# Fitting a minibinder to a Penicillium cyanovirin-N domain

How do you cover an exposed methionine and tyrosine while also satisfying the charged side chains and bare backbone around them? That was the problem posed to a 70-residue minibinder by this site on a cyanovirin-N domain-containing protein from Penicillium. All structures and binding outcomes here were computed, and none was measured.

Target sequence: MPRDKYSSLEHGKMGFHKSSMGIRLKDQHILTAYCKRPSGEAVYSELDLNNFLGTRKGDFAWGNRDFMKQARNIDFKLEGPENEPVLHADLDDGEGHMKQRQVNLGSCIMNEDGNLSFMQCF

Starting binder: NKIYTLEEVKQILREKFEKWAKEGRLLEDEELVDMLDKMTESLSPEGRAEIFAMAIDLYSKLAEKLRAAQ

A model of the two together, with the target as the first chain:
């Protein structure tokens, strides 16, 4: 029962999480899920976050690479009332300080016809 | 061991989600995926894909219903 008076329907269609199931982080850097196609079936998909997620000045940075090289204590959870796919890690700020950071993977990863894909979100 | 037709799996899935809705309960994502794997193991790949898509829709609707009832 969609409610178009708010943008949650548009966010749901832009983000992969509401059209997907079994959302997991394999080997700390590979996002996996069963993703629904508009044609009415769901397919298994994997996406290596290291190819488009990195760090910059101690924070996650989309469009960069190899976030794992600067990350420790990597953890992934579905959080909040919308089951948002949030990646957590401690990131090196370049001055020897580790900071707890997080990024919502749904902000720049979409379900394109059953395939997880990085979409420029900036 | 038991072999299900696609329509039988659909009916079982509808009944499970109706039961969980009455209980105010939402199965953990991992448990649901495991259950779906078992229920669909005798189906064609196309049938399995259809069931997973149906489950995604049912899960989303139930999650929204439970959230609205808080």

The binder initially laid helices 2 and 3 against target M21 and Y34. Each step edited the current lead, meaning the best design up to that point.

## Step 1: V33A+E50Q+I56A+D57E

V33A+E50Q+I56A+D57E had a clear predicted consequence for complex formation: a large loss. Binder V33 had rested on target M21 and G22, while E50 grazed target G40 and E41. Binder I56 had covered target S19, S20, M21 and K36, and D57 had paired with that lysine. The variant could not be placed reliably. Lost hydrophobic bulk was a plausible cause, but this step isolated no single edit.

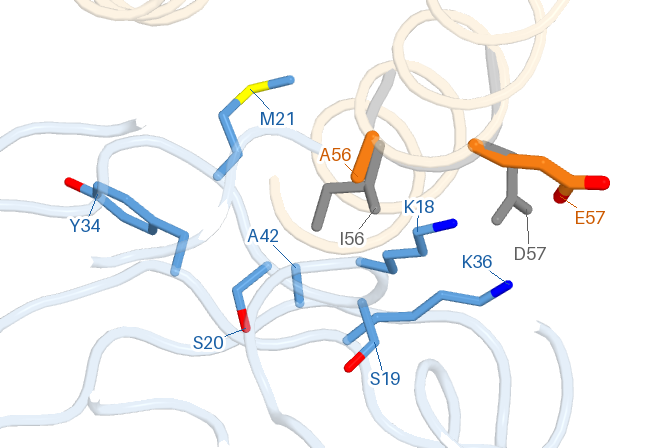
I56A and D57E laid onto the earlier pose, with old side chains gray, new ones orange, and target K18, S19, S20, M21, Y34, K36 and A42 blue. In every panel, a dashed line is a polar contact in that particular model; a bond that most other predictions lack is treated as absent in the text.

## Step 2: A63K

A63K left the binder's modelled hold on the target tighter, and it was carried forward. The alanine on helix 3 had made no steady contact, and the lysine only brushed target N83, while binder R67 lost its hydrogen bond to the target P81 backbone. Extra positive charge near target E82 may have helped.

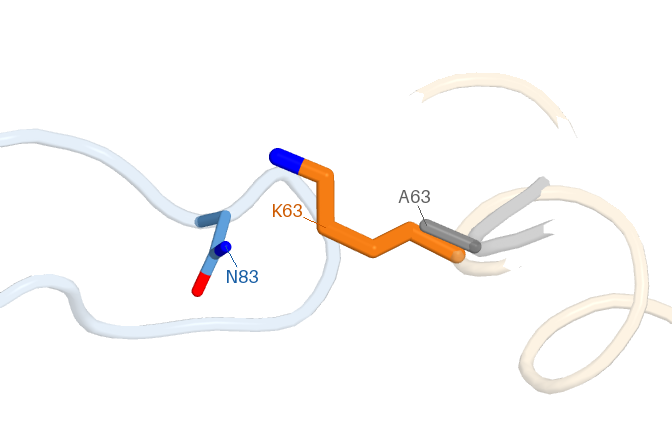
A63K beside target N83.

## Step 3: F52Y

Predicted binding after F52Y was much stronger, so the edit joined the current lead. On helix 3, phenylalanine had leaned on target Y34, whereas tyrosine also reached M21. Binder D37 gained a salt bridge to target R24, and binder A49 settled against Y34. In exchange, binder D29 and V33 let go of M21, and D29 lost its hydrogen bond to the target G22 backbone. One added hydroxyl apparently reseated both helices.

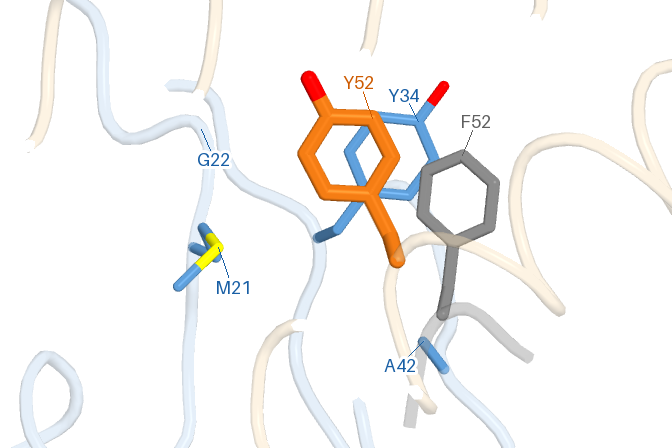
F52Y with target M21, G22, Y34 and A42.

## Step 4: A49M

In models of the complex, the A49M variant bound less favorably than the current lead. This helix 3 position kept its contact with target Y34 and added A42, and binder D29 regained hydrogen bonds to the target backbone. However, binder D37 lost target R24, and binder R48 came off Y34. The longer side chain may have pried the binder out of its seating.

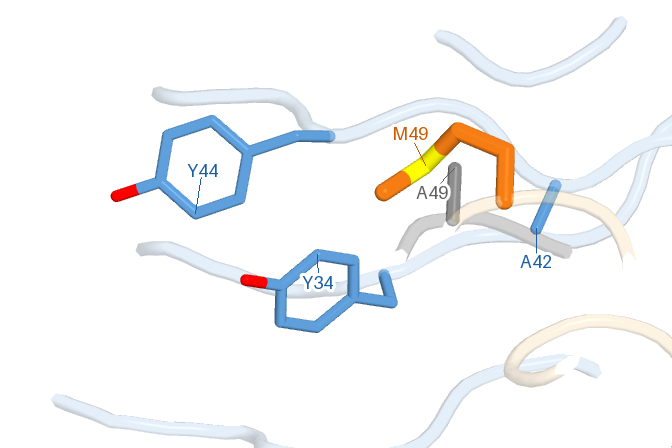
A49M near target Y34, A42 and Y44.

## Step 5: I56V

I56V in the binder sharply weakened computed binding. Isoleucine had spanned target S19, S20, M21 and K36 from helix 3, and with valine no dependable pose emerged. Both residues are hydrophobic and beta-branched, so the reach of one extra carbon seemed to be what mattered.

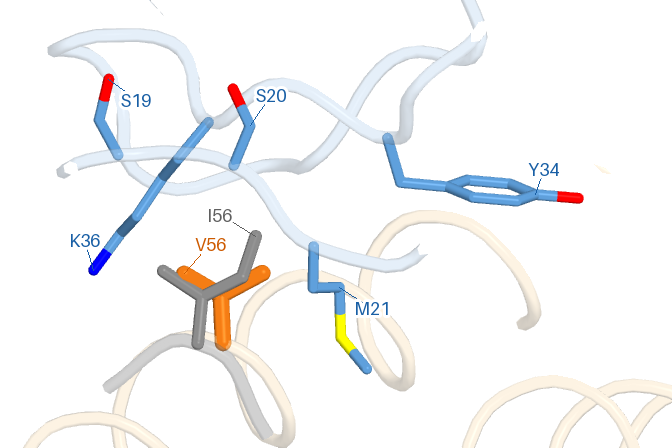
I56V among target S19, S20, M21, Y34 and K36.

## Step 6: L27P

L27P was predicted to make a tighter binder than the current lead, and it was kept. Neither residue at this loop position touched the target steadily, and binder R67 lost its salt bridge to target E82, so the contacts did not explain the gain. Proline may have stiffened the loop leading into helix 2.

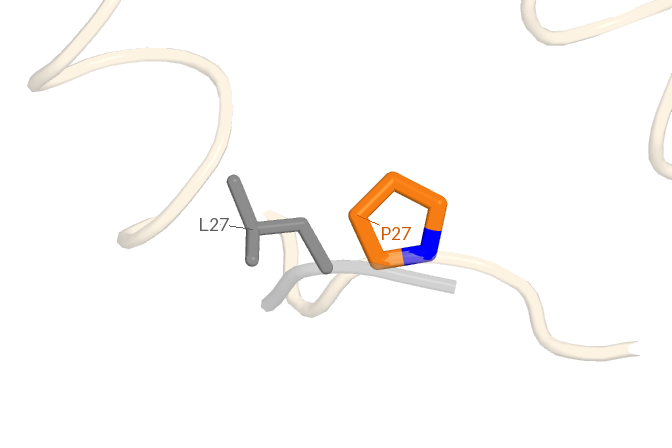
L27P, with no target residue close enough to be drawn.

## Step 7: D29S

For D29S, the modelled effect on complex formation was essentially nil, and the current lead kept its aspartate. That helix 2 residue had come to lie against target L78, while serine only skimmed L78 and N83. The negative charge appeared to contribute little in this pose.

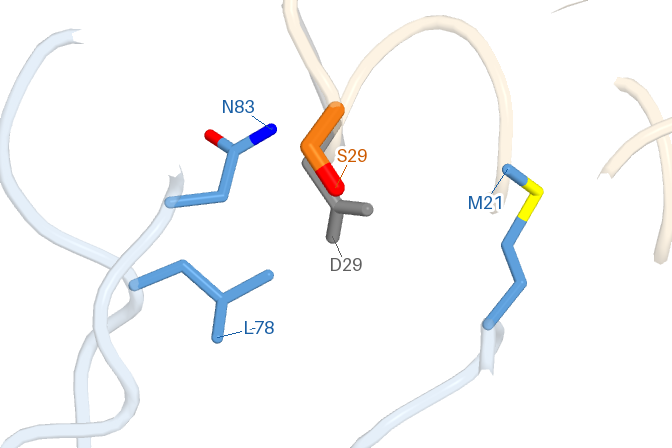
D29S near target M21, L78 and N83.

## Step 8: L36A

L36A left the predicted grip far looser than that of the current lead. Leucine had only just reached target M21 from helix 2, and alanine made no lasting contact. So faint a contact hardly accounted for the loss, and the leucine may also have braced the binder's own helices.

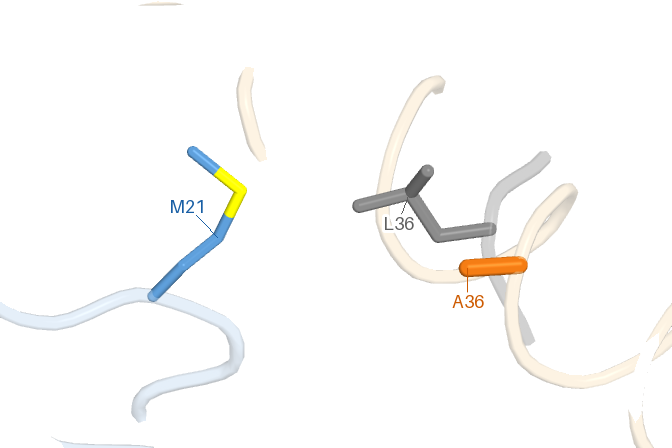
L36A beside target M21.

## Step 9: V33A

Computed binding after V33A was weaker. Valine on helix 2 had sat against target G22. Alanine gave that up, although its backbone formed a hydrogen bond to target R24, and binder A53 slipped off target E41. Glycine leaves the target backbone exposed, and a lone methyl group probably had little to offer it.

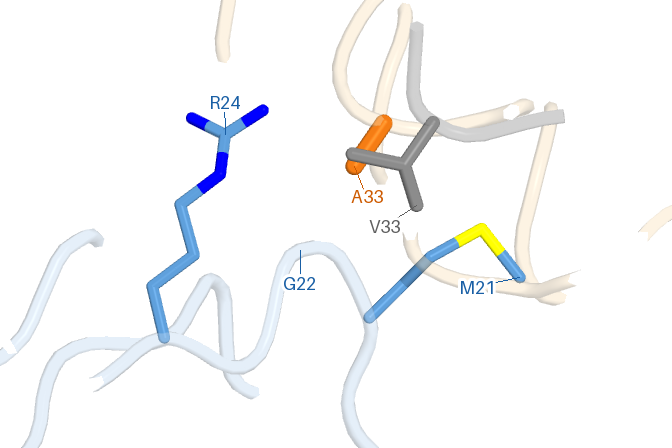
V33A with target M21, G22 and R24.

## Step 10: Y59S

When modelled with the target, the Y59S variant bound far less favorably than the current lead. This helix 3 tyrosine had done two jobs, covering target M21 and hydrogen bonding to target N83. Serine merely grazed M21. Binder D37 also lost target R24, and binder R48 and A49 left target Y34. Contacts gained elsewhere, including binder R67 with target E82, evidently could not replace the large ring and its hydroxyl.

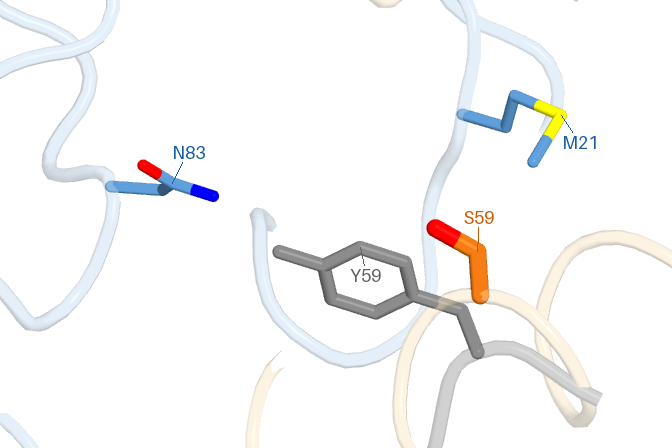
Y59S with target M21 and N83.

## Step 11: L36F

Putting L36F into the binder weakened its predicted binding. Phenylalanine pressed on target M21 more fully than leucine had, but its helix 2 neighbors paid for it: L32 lost M21, and V33 lost target G22. Together with L36A, this suggested a space suited to a medium-sized hydrophobic residue.

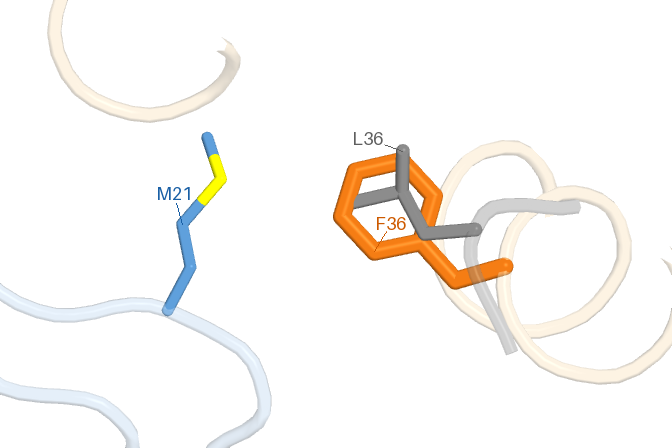
L36F beside target M21.

## Step 12: L32M

L32M gave what was expected to be a looser binder than the current lead. Both side chains lay against target M21 from helix 2, so the contacts offered no explanation. The more flexible methionine may have cost more to hold in place.

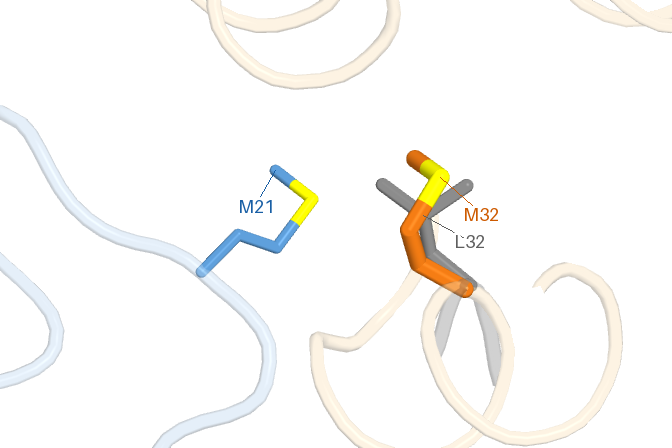
L32M next to target M21.

## Step 13: D37W+R48E+I56S+Y59T

For D37W+R48E+I56S+Y59T, the computed result was a heavy loss in complex formation. Binder D37 had paired with target R24, R48 had lain on target Y34, and I56 and Y59 had both covered target M21. No trustworthy pose remained. Given step 5, I56S alone might have been enough, but the four effects could not be separated.

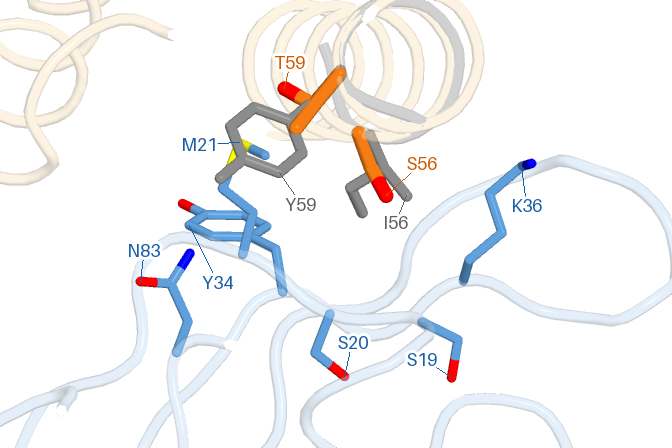
I56S and Y59T laid onto the earlier pose, with target S19, S20, M21, Y34, K36 and N83.

## Step 14: D57E

D57E left the modelled hold about as it was, and it was not adopted. Either acid formed a salt bridge from helix 3 to target K36, whose flexible side chain presumably absorbed the difference in length.

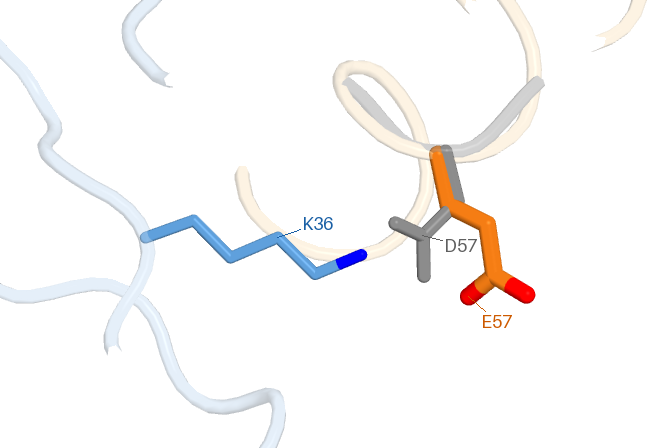
D57E beside target K36.

## Step 15: Y52F

Predicted binding after Y52F was much weaker. Tyrosine had contacted target M21, G22 and Y34, but phenylalanine kept only Y34. The salt bridges from binder D37 to target R24 and from binder K63 to target E82 disappeared, and binder A49 traded Y34 for its original backbone hydrogen bond to target A42. This mirrored step 3 and supported the idea that the hydroxyl influenced the whole seating.

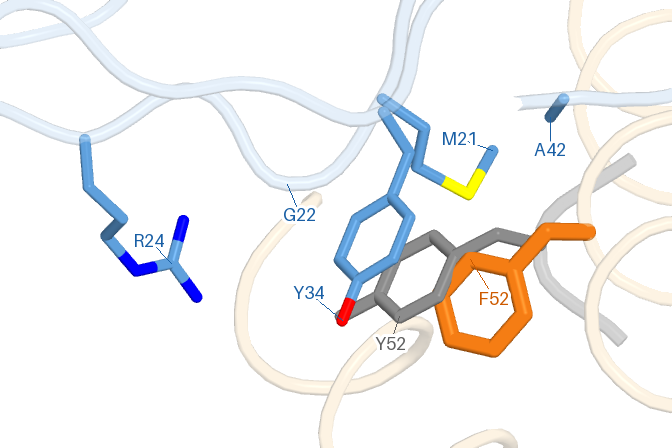
Y52F with target M21, G22, R24, Y34 and A42.

## Step 16: D29S+E30I+V33S+L36I

In the computed complex, the D29S+E30I+V33S+L36I variant bound more favorably and became the current lead. All four edits lay on helix 2. Binder S33 hydrogen bonded to the target G22 backbone, where valine had simply rested. Binder S29 eased off target L78, I30 newly brushed target R24, and I36 kept a light touch on target M21. Binder R67 also regained its salt bridge to target E82. The new hydrogen bond was an attractive explanation, since alanine's side chain could not have made it, but V33S was never tried alone.

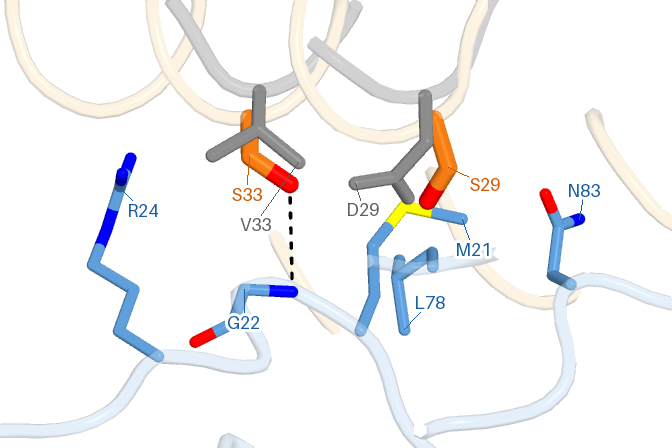
V33S and D29S with target M21, G22, R24, L78 and N83.

## What this target wants from a binder

The best design came from step 16 and carried L27P+D29S+E30I+V33S+L36I+F52Y+A63K. It was predicted to bind far better than the starting binder, with a confidently modelled interface.

Final binder: NKIYTLEEVKQILREKFEKWAKEGRLPESIELSDMIDKMTESLSPEGRAEIYAMAIDLYSKLKEKLRAAQ

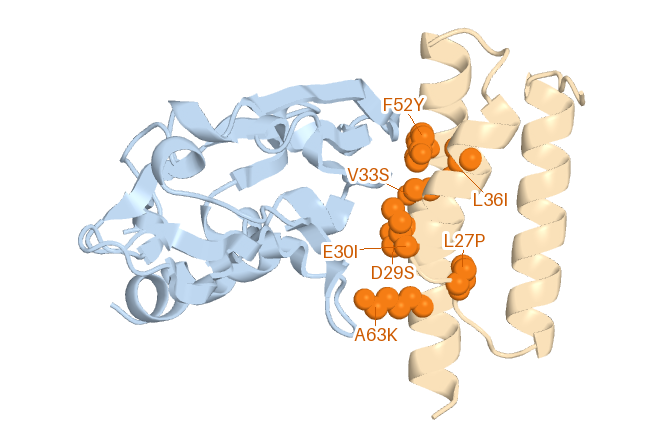
The whole final complex, with the target pale blue, the binder pale orange, and side chains that differ from the start as orange spheres.

The predictions favored surrounding target M21 with binder L32, Y52, I56 and Y59. Position 56 needed the reach of isoleucine, while the tyrosines at 52 and 59 linked this patch to target Y34 and N83, respectively. A medium aliphatic residue suited binder position 36, and a small one suited 49. Proline helped at 27, and serine at 33 engaged the target backbone as part of a successful combination.

Around that center, the favored design matched charges: binder D34 and D37 with target R24, an acid at 57 with target K36, and binder K63 and R67 with target E82. The models argued against shortening binder I56 or Y59, removing the Y52 hydroxyl, and placing alanine at 33 or 36, phenylalanine at 36, or methionine at 32 or 49.